Biochemist: The surface this minibinder covers lies on a bacterial response regulatory domain-containing protein.

The target's sequence is MEKKQAPLHALVLDADPALSRRVAHSLSEKDYMVVTASSKEEALNMLKAQSIQLAVLGNPTKDGSCFDLLKDFVKTSPLTSLILISDAPGKEIHEKAEGFGILGHVSRSYSPEEIQKLLEKFERINQLL

The starting binder, 63 residues long, is MKKLLEFVVRKFKERGLPLLMAKRKHVYKAIREYNKIAPIPVNEDLIIAMTKLLRAVYVKENQ

Co-folded model of the target and the binder:
Amino acid sequence: MEKKQAPLHALVLDADPALSRRVAHSLSEKDYMVVTASSKEEALNMLKAQSIQLAVLGNPTKDGSCFDLLKDFVKTSPLTSLILISDAPGKEIHEKAEGFGILGHVSRSYSPEEIQKLLEKFERINQLL
Amino acid sequence: MKKLLEFVVRKFKERGLPLLMAKRKHVYKAIREYNKIAPIPVNEDLIIAMTKLLRAVYVKENQ
Repeated sequence: MEKKQAPLHALVLDADPALSRRVAHSLSEKDYMVVTASSKEEALNMLKAQSIQLAVLGNPTKDGSCFDLLKDFVKTSPLTSLILISDAPGKEIHEKAEGFGILGHVSRSYSPEEIQKLLEKFERINQLL
Repeated sequence: MKKLLEFVVRKFKERGLPLLMAKRKHVYKAIREYNKIAPIPVNEDLIIAMTKLLRAVYVKENQ
């Protein structure tokens, strides 16, 4: 792997600000530089404006699901790693997200251990790139 | 990784497989075929990394 350890940048998207703050706090504790978005449009603009290595995607609106975000996020920033926050059944998540190469998913009531495990996976995969 | 990516892209195009929504089983199969030529460890992390690189190829080709 390359010699520099620049801080990793993460984006958090969820329409519920309490969840966004909780996720952002979890990532900041692991030394990520975090931006939060409360809409799909805001998040995509952030992806275009800066280099973001990890996106943690929940619900963009009360009517939308995280699955509706995948195609646009991948097209906008194809190398950004994706974690989903979803209470959908695991089989549905697998079916809808399979082709987008997500790192994994957690429920909206995730534990700190669950997010830590995904961050470790992210960092291992990031080293391969 | 560049040689592996080129190999996998070629196999996907030969097989008519989508680069943007690549299925894990097809990525895995292509990596295993490359492994017969140039042995490398194959694991879930590599499959995910390759999937991301394939979608980057798609995006570049469809700009």

What does that surface offer?

Structural biologist: Nonpolar target residues, including Val74, Pro78, Leu79, Phe100, Ile125, Leu128 and Leu129, along with the basic Lys75, Lys121 and Arg124. The binder covers them mainly with its third helix and a loop around its Leu20. All structures and outcomes here are computed rather than measured, with each effect judged by comparing predicted interfaces. Each mutant is built on, and compared with, the best design so far, called the reference.

Biochemist: What does glutamate in place of Ala49 do?

Structural biologist: It is predicted to be strongly deleterious. Alanine, on the third helix, rests against the target's Leu128, while the mutant cannot be placed on the target with any certainty. A larger, charged group probably fits badly against that leucine.

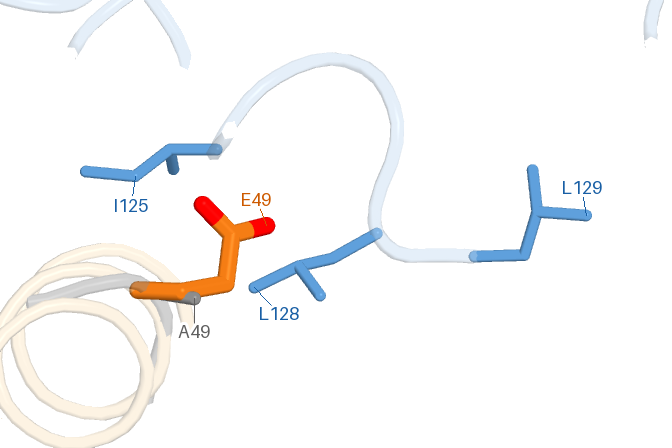
Glutamate (orange) in place of Ala49 (gray), with the target's Ile125, Leu128 and Leu129 in blue. Only one of the repeated predictions is pictured each time, with dashes for its possible hydrogen bonds; the text counts only contacts that most of the models share.

Biochemist: And tyrosine in place of Val59, further along that helix?

Structural biologist: The prediction is neutral. Either side chain lies against the target's Lys75 and Pro78, so the ring seems to add little.

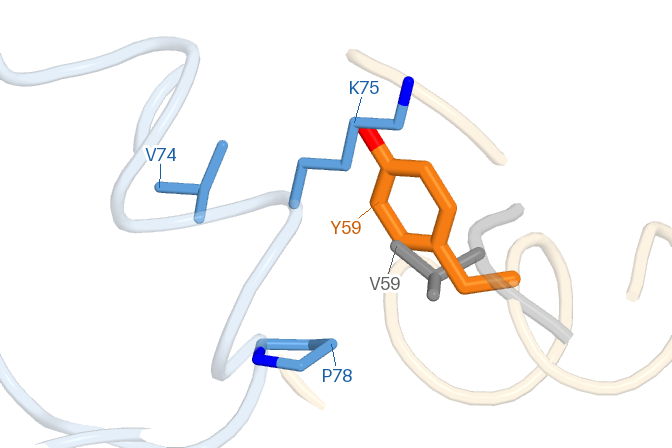
Tyrosine in place of Val59, with the target's Val74, Lys75 and Pro78.

Biochemist: What about tryptophan in place of Ile48?

Structural biologist: That mutant is a poorer predicted binder. On the third helix, isoleucine touches the target's Leu103 and Ile125. Tryptophan keeps Ile125 but trades Leu103 for Gly101 and Ile102. The binder's Lys52 and Arg55 also lose hydrogen bonds, suggesting that the bulky ring disturbs how the helix sits.

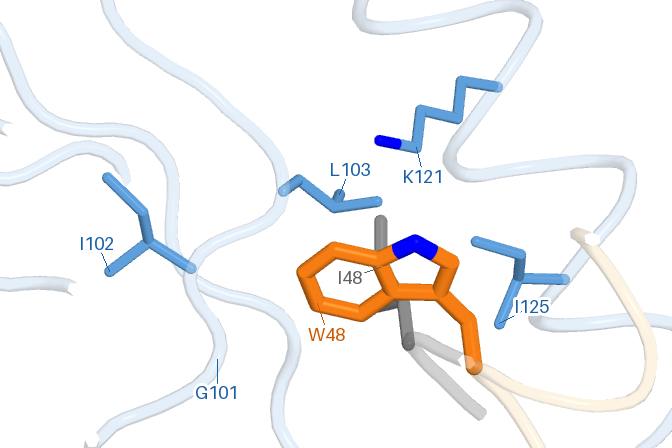
Tryptophan in place of Ile48, with the target's Gly101, Ile102, Leu103 and Ile125.

Biochemist: How does glutamine in place of Glu44 fare?

Structural biologist: By the model, it is about as likely to bind. This third-helix glutamate forms a salt bridge with the target's Lys121, whereas glutamine finds no lasting partner. The bridge appears dispensable, and the starting design remains the reference.

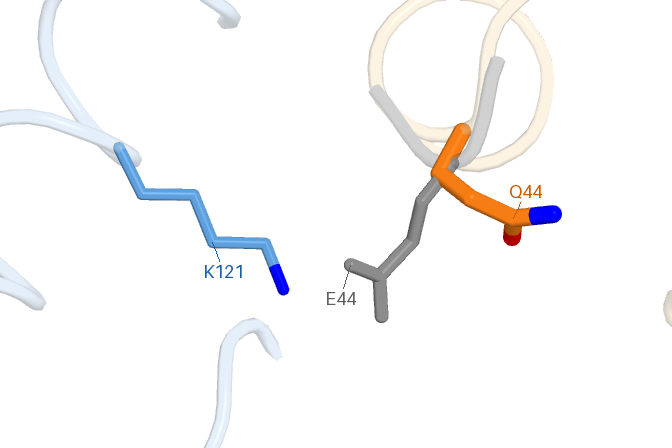
Glutamine in place of Glu44, with the target's Lys121.

Biochemist: And leucine in place of Glu44?

Structural biologist: This edit is predicted to be beneficial, and the mutant becomes the reference. Leucine only grazes the target's Lys121, while the binder's Lys52 shifts its hydrogen bonding and gains contact with the target's Leu129. Glutamine also removes the charge, so the gain may reflect leucine's nonpolar character or its preference for helices.

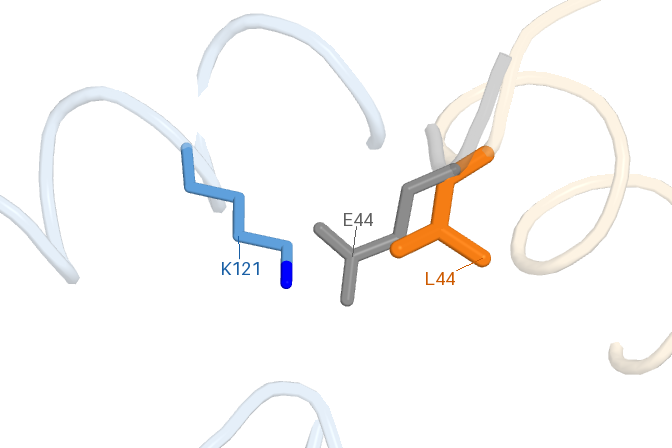
Leucine in place of Glu44, with the target's Lys121.

Biochemist: In the loop, what comes of phenylalanine in place of Leu20?

Structural biologist: A better predicted binder, so the edit is carried forward. In the reference, leucine touches the target's Lys75; phenylalanine reaches Val74 too. The longer side chain plausibly covers more nonpolar surface on that target helix.

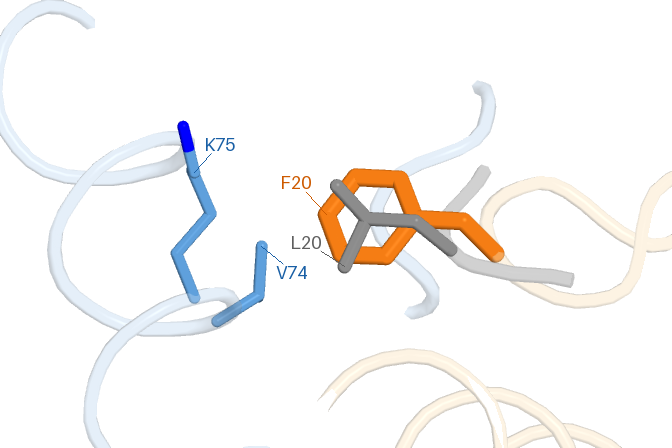
Phenylalanine in place of Leu20, with the target's Val74 and Lys75.

Biochemist: Back on the third helix, what about isoleucine in place of Lys52?

Structural biologist: The mutant is more likely to bind, by the model, and takes over as the reference. Isoleucine keeps the target's Leu79 and Leu129, giving up contact with Ser81 and a hydrogen bond to the Thr80 backbone. The binder's Phe20 also gains the target's Lys71 and Phe100. Isoleucine may fit between the leucines without the cost of burying a charge.

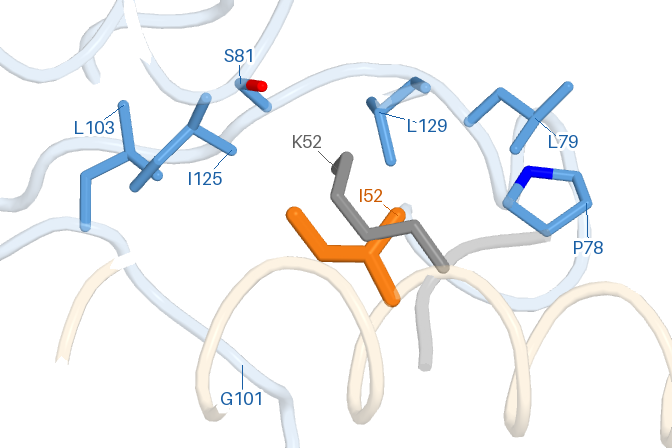
Isoleucine in place of Lys52, with the target's Leu79, Ser81 and Leu129.

Biochemist: What happens with valine in place of Asp45?

Structural biologist: It is predicted to be deleterious. Aspartate, also on the third helix, forms a salt bridge with the target's Arg124 and touches Ile125. Valine touches both but cannot pair with the charge, which probably explains the loss.

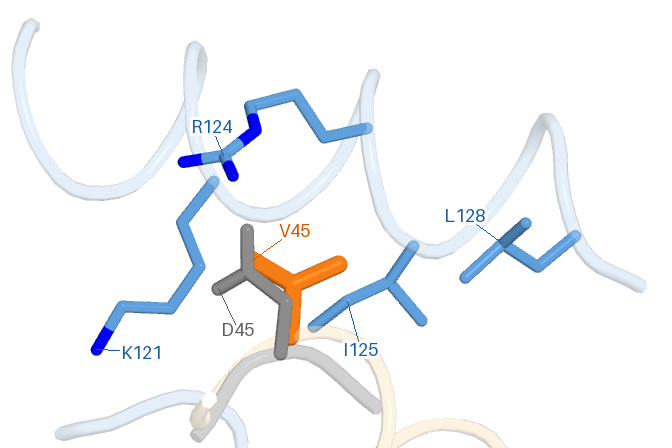
Valine in place of Asp45, with the target's Arg124 and Ile125.

Biochemist: And leucine in place of Ile52?

Structural biologist: Binding is less likely, by the model, so isoleucine stays. Both isomers meet the target's Leu79 and Leu129, but with leucine the binder's Phe20 loses the target's Phe100, and the binder's Arg24 loses the target's Glu98. Shape seems to matter here as well as hydrophobicity, perhaps because branching near the backbone sets how the binder sits.

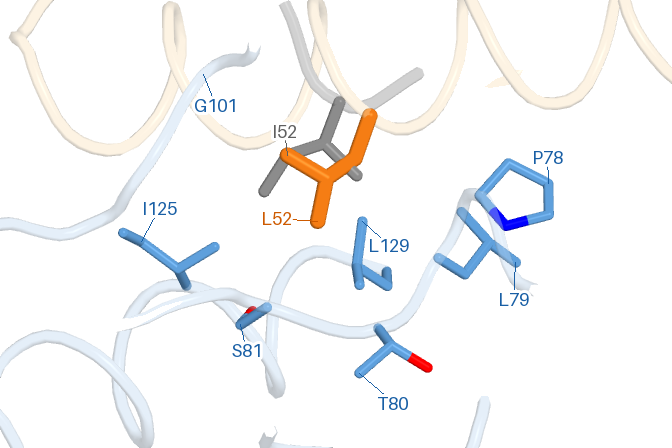
Leucine in place of Ile52, with the target's Leu79 and Leu129.

Biochemist: What does lysine in place of Met21 do?

Structural biologist: It is predicted to be neutral. Both loop residues lie against the target's Gly99 and Phe100, with lysine's hydrocarbon stem presumably standing in for methionine.

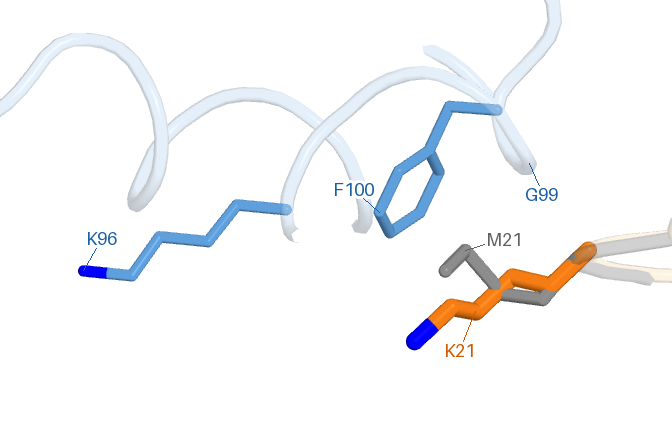
Lysine in place of Met21, with the target's Lys96, Gly99 and Phe100.

Biochemist: On the second helix, how about glutamate in place of Arg24?

Structural biologist: The mutant is a comparable predicted binder. Arginine's salt bridge to the target's Glu98 disappears and glutamate makes no persistent contact, so that pairing appears to contribute little.

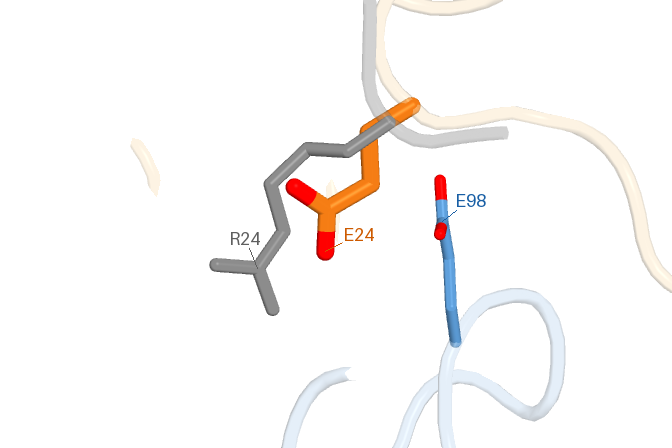
Glutamate in place of Arg24, with the target's Glu98.

Biochemist: And phenylalanine in place of Val8, on the first helix?

Structural biologist: Predicted binding is essentially unchanged. Neither residue engages the target, which is probably why.

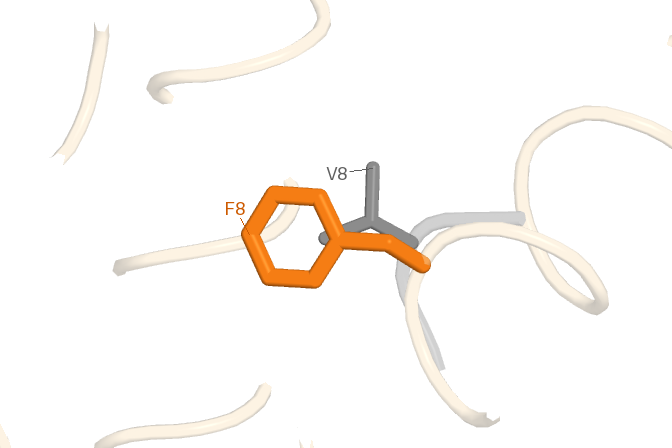
Phenylalanine in place of Val8, with no target residue near enough to draw.

Biochemist: What about methionine in place of Phe20?

Structural biologist: The model rates it neutral, and phenylalanine stays. Methionine keeps the target's Val74 and Phe100 while losing Lys71 and Lys75. A long nonpolar side chain may be enough here, aromatic or not.

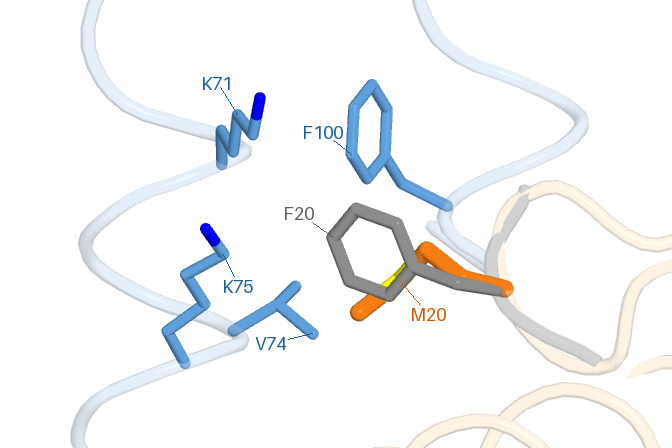
Methionine in place of Phe20, with the target's Lys71, Val74, Lys75 and Phe100.

Biochemist: How does isoleucine in place of Ala56 fare?

Structural biologist: It gives a far poorer predicted binder. Both residues face the target's Pro78 and Leu79 from the third helix, but in the mutant the binder's Ile52 loses touch with that leucine. The extra bulk probably props the helix away from the target's loop.

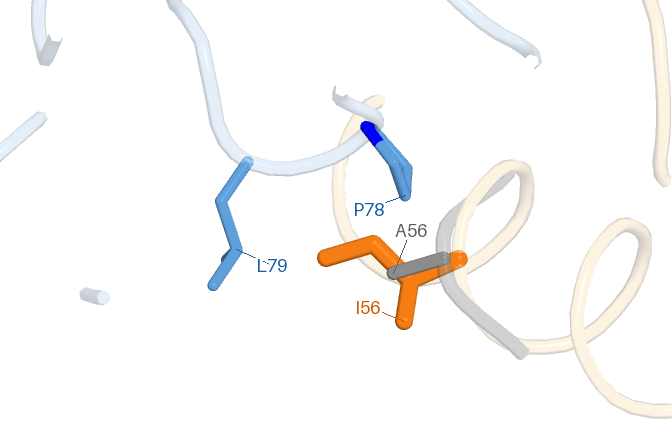
Isoleucine in place of Ala56, with the target's Pro78 and Leu79.

Biochemist: And glycine in place of Ala22?

Structural biologist: This loop edit is predicted to be neutral and is not kept. Alanine makes a backbone-to-backbone hydrogen bond with the target's Gly99. Glycine hardly meets that residue, but the binder's Met21 takes up such a bond, which may compensate.

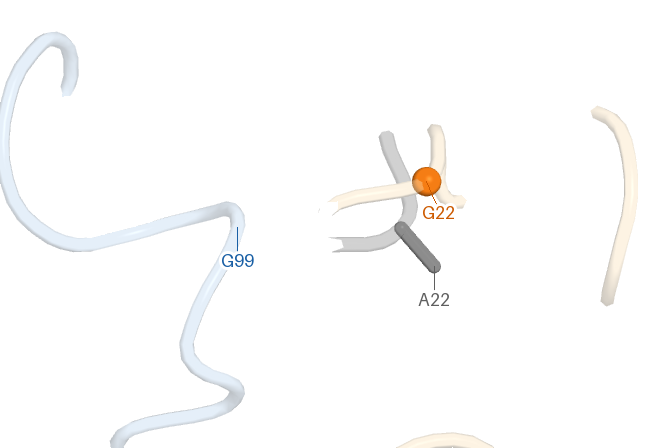
Glycine in place of Ala22, with the target's Gly99.

Biochemist: What does proline in place of Met21 do?

Structural biologist: It is predicted to be beneficial, making this mutant the reference. Proline keeps the target's Gly99 but loses Phe100, and the binder's Arg24 parts from the target's Glu98. These contacts do not explain the gain. Proline may stiffen the loop in a useful shape, as flexible methionine and lysine would not.

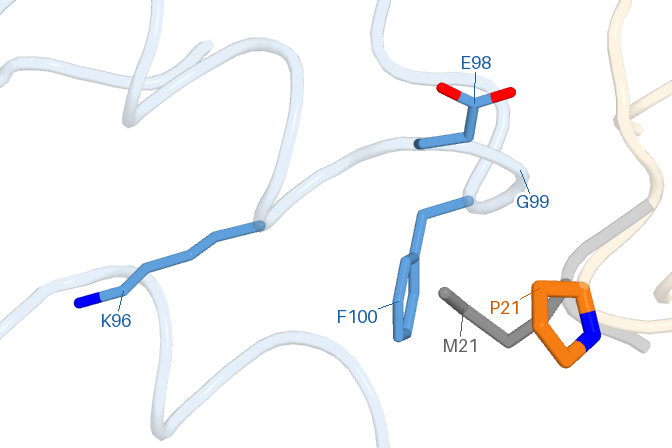
Proline in place of Met21, with the target's Glu98, Gly99 and Phe100.

Biochemist: Which design comes out best overall?

Structural biologist: That one, with phenylalanine in place of Leu20, proline in place of Met21, leucine in place of Glu44 and isoleucine in place of Lys52. It is a far better predicted binder than the starting design, and its interface is modelled with confidence.

Its sequence is MKKLLEFVVRKFKERGLPLFPAKRKHVYKAIREYNKIAPIPVNLDLIIAMTILLRAVYVKENQ

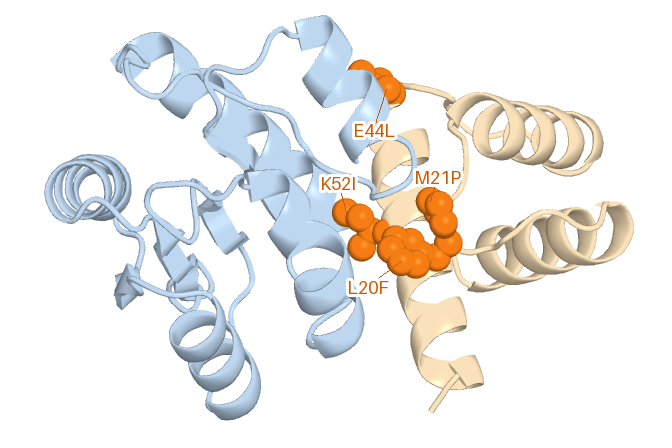
The final complex, with the target pale blue, the binder pale orange and the side chains that differ from the start as orange spheres.

Biochemist: So what does this target want from a binder?

Structural biologist: The predictions favor a closely fitting, largely nonpolar face on the binder's third helix. Small Ala49 and Ala56 sit against the target's Leu128 and its Pro78 and Leu79, respectively. Ile48 meets the target's Ile125, and Ile52 spans the target's Leu79 and Leu129. Asp45 supplies a negative charge for the target's Arg124, while leucine is preferred at binder position 44. The binder's Arg55 hydrogen-bonds to the target's backbone at Pro78, Thr80 and Phe100, though no mutant tests it.

In the binder's loop, they favor a long nonpolar residue at 20, proline at 21, and a backbone hydrogen bond to the target's Gly99. They disfavor glutamate at binder position 49 and added bulk at 56 most strongly, followed by tryptophan at 48, valine at 45, and lysine or leucine at 52.